# A nanobody against L-rhamnose 1-epimerase, side chain by side chain

The surface we'll be looking at belongs to L-rhamnose 1-epimerase from Pseudoruegeria sp. SK021. It was a patch of helices and an adjoining loop, with nonpolar and charged side chains mixed together, and the binder covering it was a nanobody of 113 residues.

Here is the target: MMRYGMIIGLHADKIDEYKALHAKVWPDVLAAISRNGVRNFTIFLREPENLLFGVFDYDGDDYAEAARRIDADPVTQQWYKVTEPCQKPLPSRSDGEWWSFMENVFHLD

And here is the starting nanobody: QVQLQESGGGLVQPGGSLRLSCAASGTFDRYSANGWYRQAPGKERELVASILATGGTDYAESVEGRFTISRDNVKNTLYLQMNSLKPEDTAMYYCRDQSSGSWGQGTQVTVSS

Predicted complex (target, then binder):
Amino acid sequence: MMRYGMIIGLHADKIDEYKALHAKVWPDVLAAISRNGVRNFTIFLREPENLLFGVFDYDGDDYAEAARRIDADPVTQQWYKVTEPCQKPLPSRSDGEWWSFMENVFHLD
Amino acid sequence: QVQLQESGGGLVQPGGSLRLSCAASGTFDRYSANGWYRQAPGKERELVASILATGGTDYAESVEGRFTISRDNVKNTLYLQMNSLKPEDTAMYYCRDQSSGSWGQGTQVTVSS
């Protein structure tokens, strides 16, 4: 089981909307995430820097393929249409990134 | 809990039209998506069309250009206008509200030559 960390900014005027969306995430989005092996998914928000930190476990052998399957679900695409306008990608992001993935430097069970 | 009730299904010839309605027991959440799904015998339930509160729509490739989803926020009703119907469109059609997780009971659409 692999653990991933990712980071993205959040527009200051979208904080309340983003929190409201995540207080009741659409069930079909949750199902798409879960059936593709994502577990223990938590998003933290740090104000006033307005940074979101996502942490999750993946219990499979090909996360890139799992991510493609999640993104291909039509309900996930509709979800991105409401969440992505809230988010602010980092200036330092790699080409093709929306969320920026981070190096895992420590883990204790 | 939002309760959903579909109506408007029936038997129609190929090339015909039907309009499905989904009446909600309350107001749709402004952060929800609403959709129509269908399930033919022996197949998985599939998304046909969806609509955001802001009016943004999305369609399955197999129905794009033939079906139109809409929502009346005063009547709390979701619609699916189905034109140029084909035998492959035969299925039980269900409406869905994402925020509540509710499904309707379904309405049968049968397209037969």
């Amino acid at each position: 089981m692999m653990r991933y960390g990712m980071i993205i900014g959040l527009h200051a005027d979208k904080i309340d909307e983003y929190k409201a969306l995540h207080a009741k995430v659409w069930p079909d989005v949750l199902a798409a995430i879960s059936r593709n092996g994502v577990r223990n998914f938590t998003i933290f928000l740090r104000e006033p820097e307005n940074l979101l930190f996502g942490v999750f476990d993946y219990d499979g052998d090909d996360y890139a393929e799992a991510a493609r399957r999640i993104d291909a679900d039509p309900v996930t695409q509709q979800w991105y249409k409401v969440t992505e306008p809230c988010q602010k990608p980092l200036p330092s992001r790699s080409d093709g990134e929306w969320w920026s993935f981070m190096e895992n430097v420590f883990h204790l069970d | 809990q939002v309760q959903l009730q579909e109506s408007g299904g029936g038997l129609v010839q190929p090339g015909g039209s039907l309009r499905l309605s989904c009446a909600a027991s309350g107001t749709f959440d402004r952060y929800s998506a609403n959709g129509w799904y269908r399930q033919a015998p022996g197949k998985e339930r599939e998304l046909v069309a969806s609509i955001l509160a802001t009016g943004g729509t999305d369609y399955a490739e197999s129905v794009e250009g033939r079906f139109t989803i809409s929502r009346d926020n005063v009547k709390n009703t979701l619609y699916l206008q189905m034109n140029s119907l084909k035998p492959e469109d035969t299925a039980m059609y269900y409406c869905r509200d994402q925020s509540s997780g509710s499904w309707g009971q379904g309405t049968q659409v049968t397209v037969s030559s």

All the structures were computed, and every verdict on binding is a prediction drawn from a modeled interface, with nothing measured. Residues are numbered sequentially along each chain, without an antibody numbering scheme.

At the start, the nanobody's CDR1 loop lay against target Glu17, Ala20, Leu21 and Trp26. CDR2 reached target Trp26, Gln78 and Val82, while CDR3 met Trp26 and Asp28. A script chose the substitutions, and each design was built on and compared with the best so far, which I'll call the parent.

## The loops around target Lys24 and Trp26

The first design carried Thr54Ser/Ser99Tyr. Binder Thr54, in CDR2, had no lasting contact with the target, and Ser99, in CDR3, only grazed target Lys24 and Trp26. The binder with this pair was predicted to outbind the starting nanobody, and it became the parent.

The new Tyr99 rested against target Lys24 and hydrogen-bonded to it through its own backbone, while Ser54 stayed uninvolved. Some contacts dropped away elsewhere, including a hydrogen bond from binder Tyr37 to target Asp28. An aromatic ring can lie well along lysine's hydrocarbon stem, which may have helped, but the two substitutions were not separated.

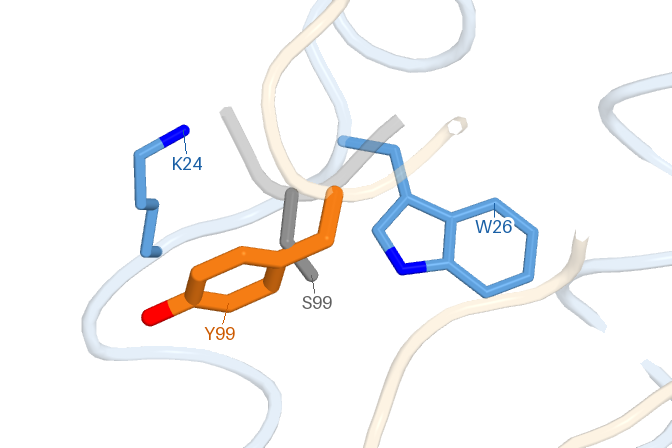
Ser99Tyr beside target Lys24 and Trp26, with the old side chain in gray, the new one in orange and target residues in blue. In every panel, a dashed line is a polar contact in that particular model; the discussion ignores those that don't recur across predictions.

Let's talk about Ala33Asp/Gly101Arg. Binder Ala33, in CDR1, sat against target Trp26, and Gly101, in CDR3, brushed target Pro27. The pair badly hurt predicted binding, and the nanobody could not be placed reliably. A carboxylate against a tryptophan ring could be costly, as could a long arginine where there had been no side chain.

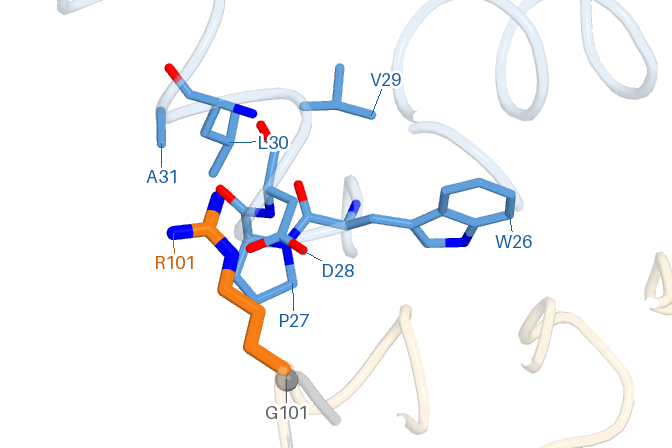
Gly101Arg, overlaid on the parent's pose, near target Trp26, Pro27 and Asp28.

Next came Tyr31Asp/Arg96Leu. In CDR1, Tyr31 covered target Ala20 and Leu21, and its backbone hydrogen-bonded to Trp26. In CDR3, Arg96 formed a salt bridge with target Asp28. These substitutions sharply weakened modeled binding and left no trustworthy complex. A nonpolar contact and a charge pair had been removed together, so I can't divide the blame.

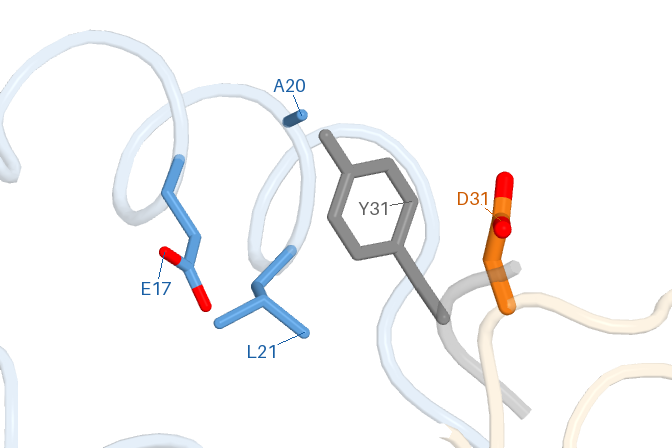
Tyr31Asp, superimposed on the parent's pose, with target Glu17, Ala20 and Leu21.

Tyr99Asp changed only the CDR3 tyrosine that leaned on target Lys24. This binder was predicted to fall far short of the parent, and its position on the target was uncertain. You might expect aspartate to pair with lysine, but an exposed salt bridge competes with water, and the ring's broad surface was apparently worth more.

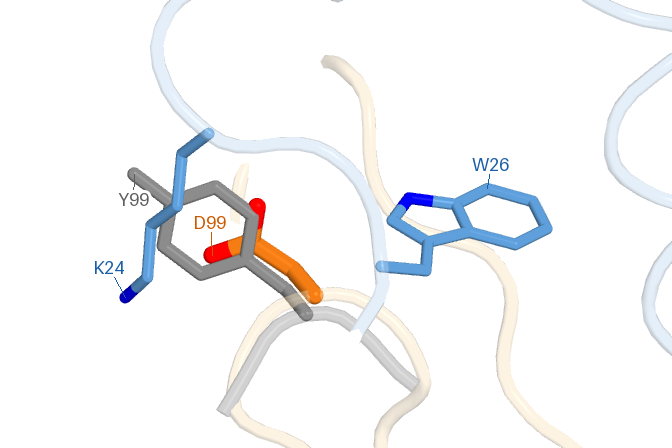
Tyr99Asp next to target Lys24 and Trp26.

## CDR1 and target Ala20, Leu21 and Trp26

Now consider Tyr31Arg/Ser100Leu. Binder Tyr31 lay over target Ala20 and Leu21, while Ser100, in CDR3, made glancing contact with target Lys24 and Pro27. Computed binding suffered greatly, with no dependable structure to inspect. One substitution brought charge to a nonpolar spot and the other added greasy bulk at the margin, and either might have done harm.

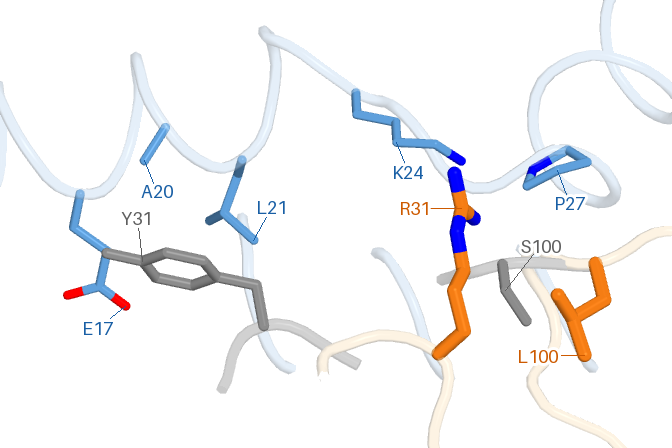
Tyr31Arg/Ser100Leu, laid onto the parent's pose, with target Ala20, Leu21, Lys24 and Pro27.

Tyr31Arg then appeared alone, replacing the same ring over target Ala20 and Leu21. It severely weakened predicted binding, again without a credible placement, so the arginine was damaging even without Ser100Leu. Target Glu17 was nearby as a possible charge partner, but I infer that covering the alanine and leucine mattered more.

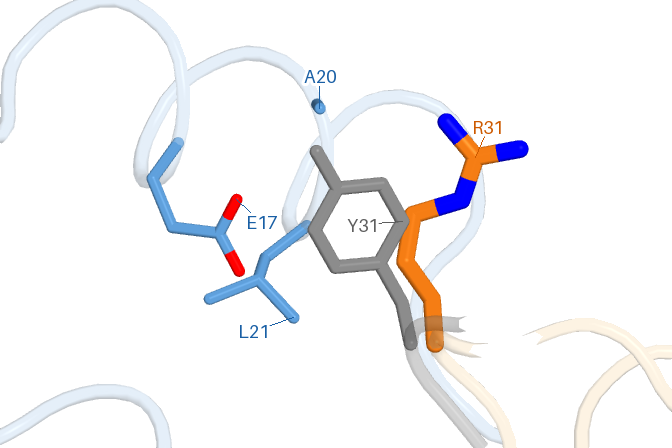
Tyr31Arg facing target Glu17, Ala20 and Leu21.

Tyr31Met/Ser100Asn revisited both the ring on target Ala20 and Leu21 and the serine skimming target Lys24 and Pro27. The resulting binder underperformed the parent in the prediction. Met31 kept the same nonpolar partners and the backbone hydrogen bond to target Trp26, and Asn100 remained peripheral. The contacts therefore don't explain the loss, though a flexible methionine may cover this patch less well than a flat ring.

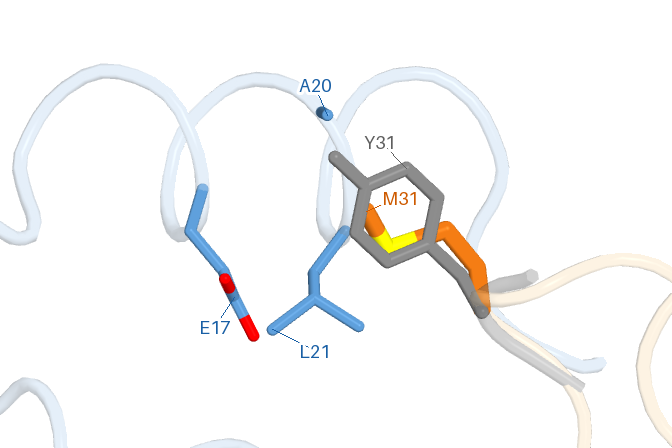
Tyr31Met alongside target Glu17, Ala20 and Leu21.

Let's turn to Ala33Trp, at the CDR1 position where a single methyl group met target Trp26. It did heavy damage to expected binding, and no convincing complex emerged. Two tryptophans can stack favorably, but they need room. The alanine probably occupied a tight space that could not take an indole.

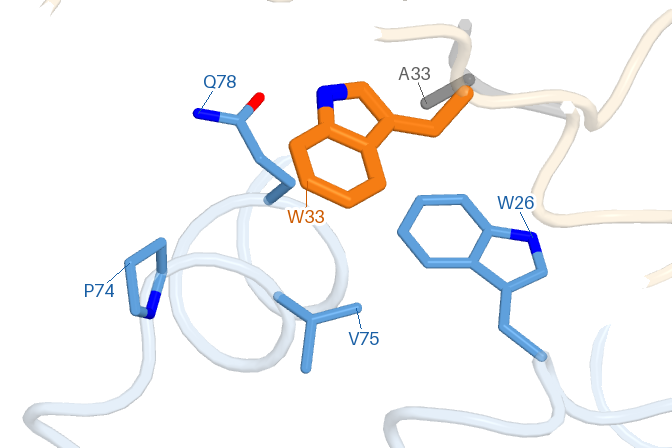
Ala33Trp among target Trp26, Pro74, Val75 and Gln78.

With Tyr31Phe/Gly101Pro, the binder lost the hydroxyl from its ring on target Ala20 and Leu21, and exchanged the glycine that brushed target Pro27. The pair improved predicted binding and was carried forward in the new parent.

Phe31 preserved the tyrosine's contacts, including the backbone hydrogen bond to target Trp26, while Pro101 had no persistent partner. Nearby, binder Gln98 gained a hydrogen bond to the backbone of target Asp28, and Tyr99 now bonded to the backbone of target Lys24 in place of the bond from its own backbone. Phenylalanine may have suited the nonpolar patch, or proline may have stiffened CDR3 usefully, or both.

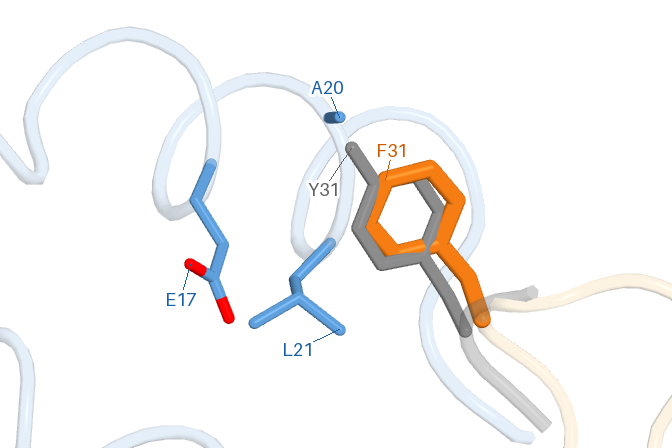
Tyr31Phe with target Glu17, Ala20 and Leu21.

## From target Trp26 across to the Gln78 helix

Ser32Glu/Ser50Ala altered two binder serines. Ser32, in CDR1, scarcely reached target Trp26, whereas Ser50, in CDR2, sat against target Gln78 and hydrogen-bonded to it. This binder was computed to lag far behind the parent and had no well-defined position. Losing the hydrogen-bonding hydroxyl and adding a charge near the tryptophan are both plausible causes.

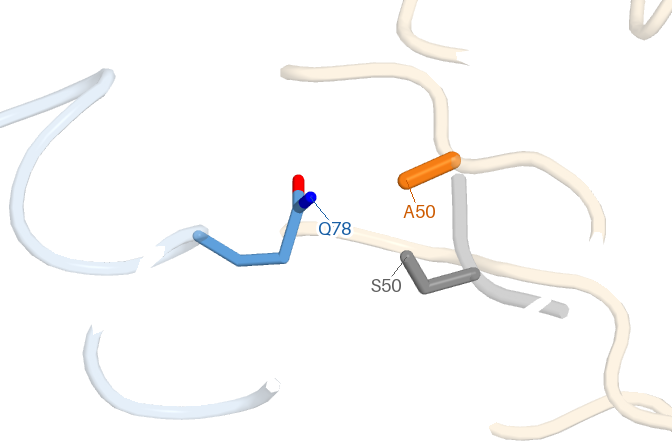
Ser50Ala opposite target Gln78.

Now for Leu52Thr. In the parent, this CDR2 leucine spanned target Trp26, Gln78 and Val82. The substitution hurt modeled binding a great deal, leaving no reliable view of the new contacts. Threonine is shorter and more polar, so it probably could not fill the largely nonpolar space between the tryptophan and the helix.

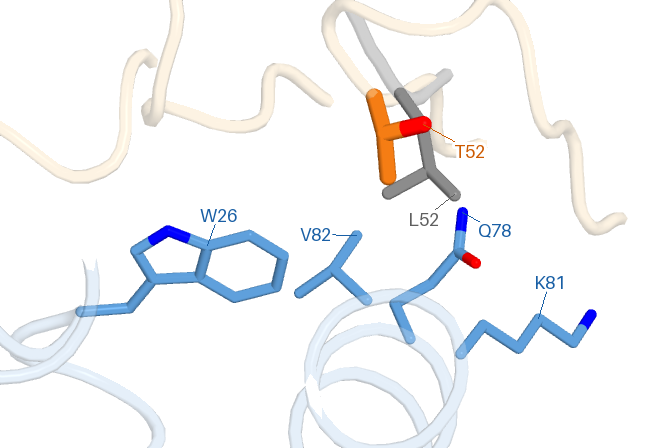
Leu52Thr amid target Trp26, Gln78, Lys81 and Val82.

Tyr99Asn took us back to CDR3, where the tyrosine now lay against target Lys24 and Trp26 and hydrogen-bonded to the lysine's backbone. It greatly weakened predicted binding, and the complex could not be modeled with confidence. Since neutral asparagine fared poorly just as aspartate had, loss of the ring seems a better explanation than charge.

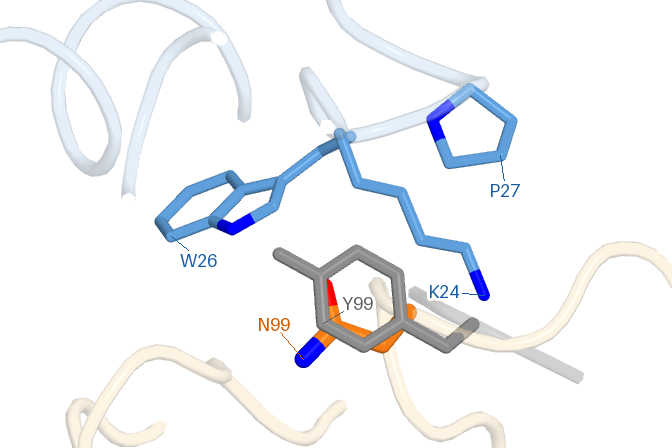
Tyr99Asn near target Lys24, Trp26 and Pro27.

Ser32Asp/Ala33Thr changed neighbors in CDR1, the serine just within reach of target Trp26 and the alanine directly against it. The binder carrying both was predicted to underperform the parent by a wide margin, with no secure placement. That fit the idea that position 33 had little room, but it equally fit an acid being unwelcome at position 32.

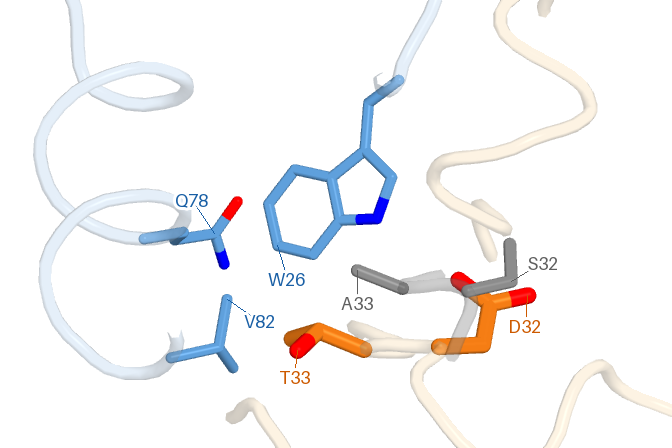
Ser32Asp/Ala33Thr with target Trp26, Gln78 and Val82.

Let's look at Phe31Tyr/Tyr99Val. Binder Phe31 covered target Ala20 and Leu21, and Tyr99 lay on target Lys24 and Trp26. The combination was very harmful to computed binding and gave no dependable structure. Earlier parents had tolerated tyrosine at 31, so I suspect the short, branched valine, although it was not tested alone.

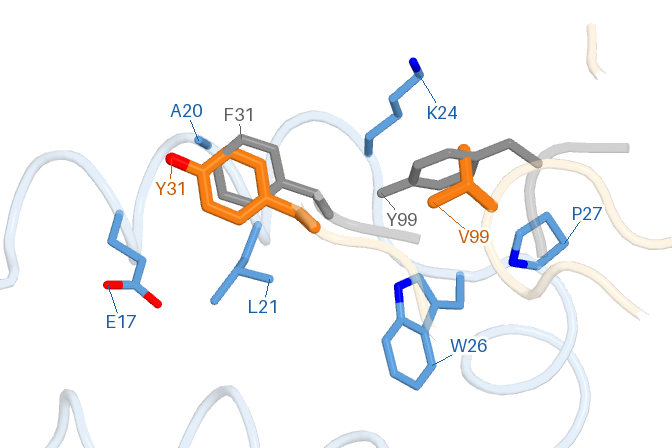
Phe31Tyr/Tyr99Val beside target Ala20, Leu21, Lys24 and Trp26.

Gln98Trp replaced a well-connected CDR3 residue. The glutamine rested on target Trp26 and Asp28, hydrogen-bonding to both the side chain and the backbone of the aspartate. The substitution greatly improved predicted binding, and this design became the parent.

Trp98 gave up those hydrogen bonds and settled against target Trp26, Val75 and Gln78. Binder Pro101 now met target Pro27, while Tyr99 left target Trp26 and went back to bonding Lys24 through its own backbone. As the only substitution, Gln98Trp earns the credit. The likely reason is that the indole buried nonpolar surface between the target's loop and helix, outweighing hydrogen bonds that water could replace.

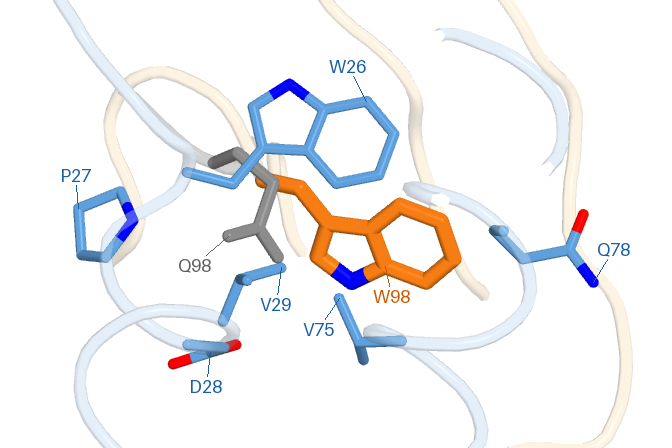
Gln98Trp among target Trp26, Asp28, Val75 and Gln78.

## The flanks, from target Pro27 to Lys81

Phe31Met/Leu52Met exchanged the binder's ring on target Ala20 and Leu21 along with its CDR2 leucine, which now lay against target Lys81 and Val82. This binder was predicted to trail the parent badly and could not be positioned with any certainty. Both sites stayed hydrophobic, which suggests that shape or rigidity mattered at one or both.

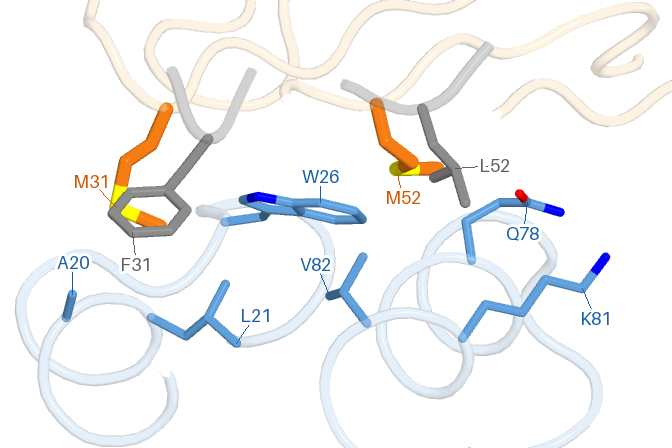
Phe31Met/Leu52Met with target Ala20, Leu21, Lys81 and Val82.

Let's talk about Pro101Asp, at the CDR3 proline that rested on target Pro27. It hurt expected binding severely. Asp101 still touched Pro27, but it brought a negative charge close to target Asp28. Binder Tyr99 regained contact with target Trp26, yet Phe31 lost its backbone hydrogen bond to that residue, and framework Leu47 came away from target Pro74. Repulsion between the acids probably added to the cost of losing proline.

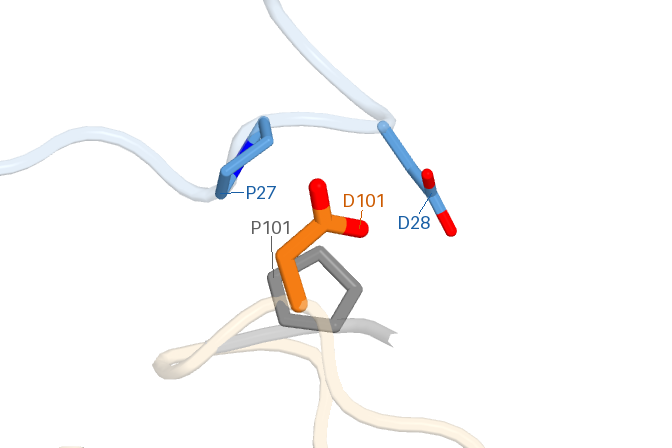
Pro101Asp next to target Pro27 and Asp28.

Asp58Tyr/Tyr99Trp involved both flanks. In CDR2, Asp58 hydrogen-bonded to target Gln78 and formed a salt bridge with Lys81, while binder Tyr99 leaned on target Lys24. The pair strongly weakened modeled binding.

Tyr58 lay against target Pro74 and Gln78 without the old polar bonds. Trp99 covered target Lys24 and Trp26 and hydrogen-bonded to the lysine's backbone. Binder Phe31 reached target Glu17, but Ser50 and Pro101 lost their close fit with target Gln78 and Pro27, respectively. The missing salt bridge may have been responsible, or the larger rings may have shifted the nanobody.

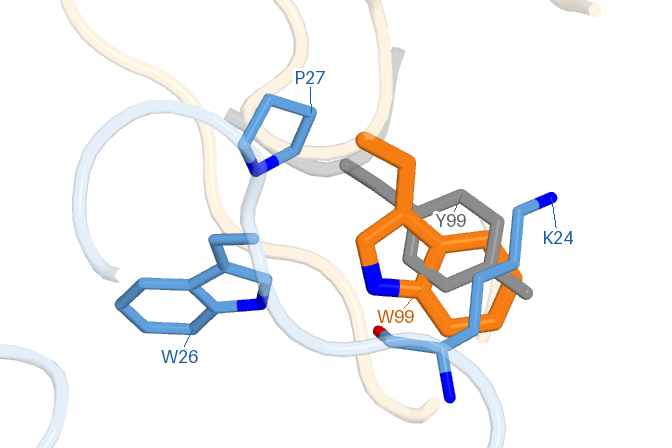
Tyr99Trp alongside target Lys24, Trp26 and Pro27.

Pro101Ser put a small, neutral residue in place of the binder proline on target Pro27. This binder was predicted to underperform the parent. Ser101 kept the Pro27 contact, but binder Leu47 no longer nestled against target Pro74, nor Ser50 against target Gln78. The loss was milder than with aspartate, consistent with proline holding the loop in shape and a negative charge carrying a further penalty.

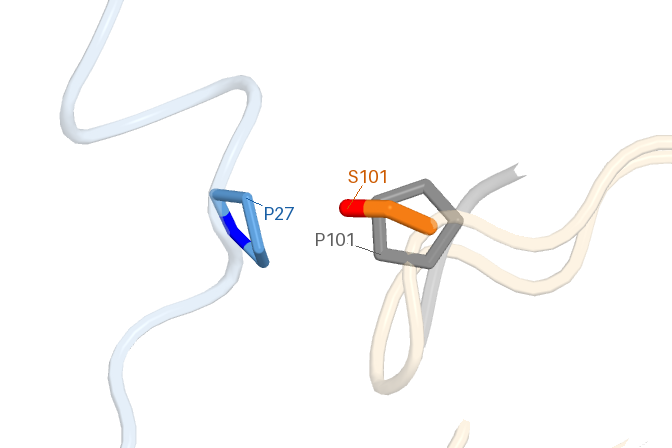
Pro101Ser beside target Pro27.

## The interface as a whole

The best design overall was the one that introduced Gln98Trp. It carried Tyr31Phe/Thr54Ser/Gln98Trp/Ser99Tyr/Gly101Pro, its interface was modeled with confidence, and its predicted binding was far better than that of the starting nanobody.

Here is its sequence: QVQLQESGGGLVQPGGSLRLSCAASGTFDRFSANGWYRQAPGKERELVASILASGGTDYAESVEGRFTISRDNVKNTLYLQMNSLKPEDTAMYYCRDWYSPSWGQGTQVTVSS

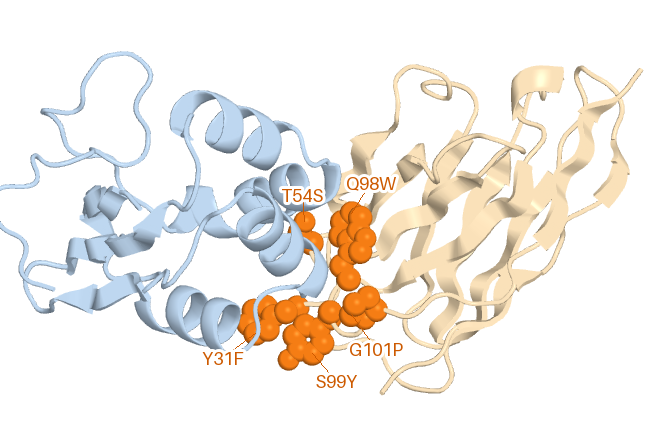
The whole final complex, with the target in pale blue, the binder in pale orange and the side chains that differ from the start as orange spheres.

So what did this target want? The predictions favored a binder that surrounded target Trp26 with well-fitted nonpolar side chains. That meant tryptophan at binder position 98, reaching across to target Val75 and Gln78, and a small alanine at 33. Around them, they favored phenylalanine or tyrosine at 31 over target Ala20 and Leu21, tyrosine at 99 along target Lys24, leucine at 52 against target Val82, and proline at 101 beside target Pro27.

The favored design also kept salt bridges from binder Arg96 to target Asp28 and from binder Asp58 to target Lys81, with Ser50 against target Gln78. Those binder positions were only changed alongside others, so their individual worth is less certain.

The predictions argued against charge at binder position 31, bulk at 33, short polar residues at 52 or 99, and an acid at 101 near target Asp28. More tentatively, they disfavored acids at 32 and methionine as a stand-in at 31 or 52.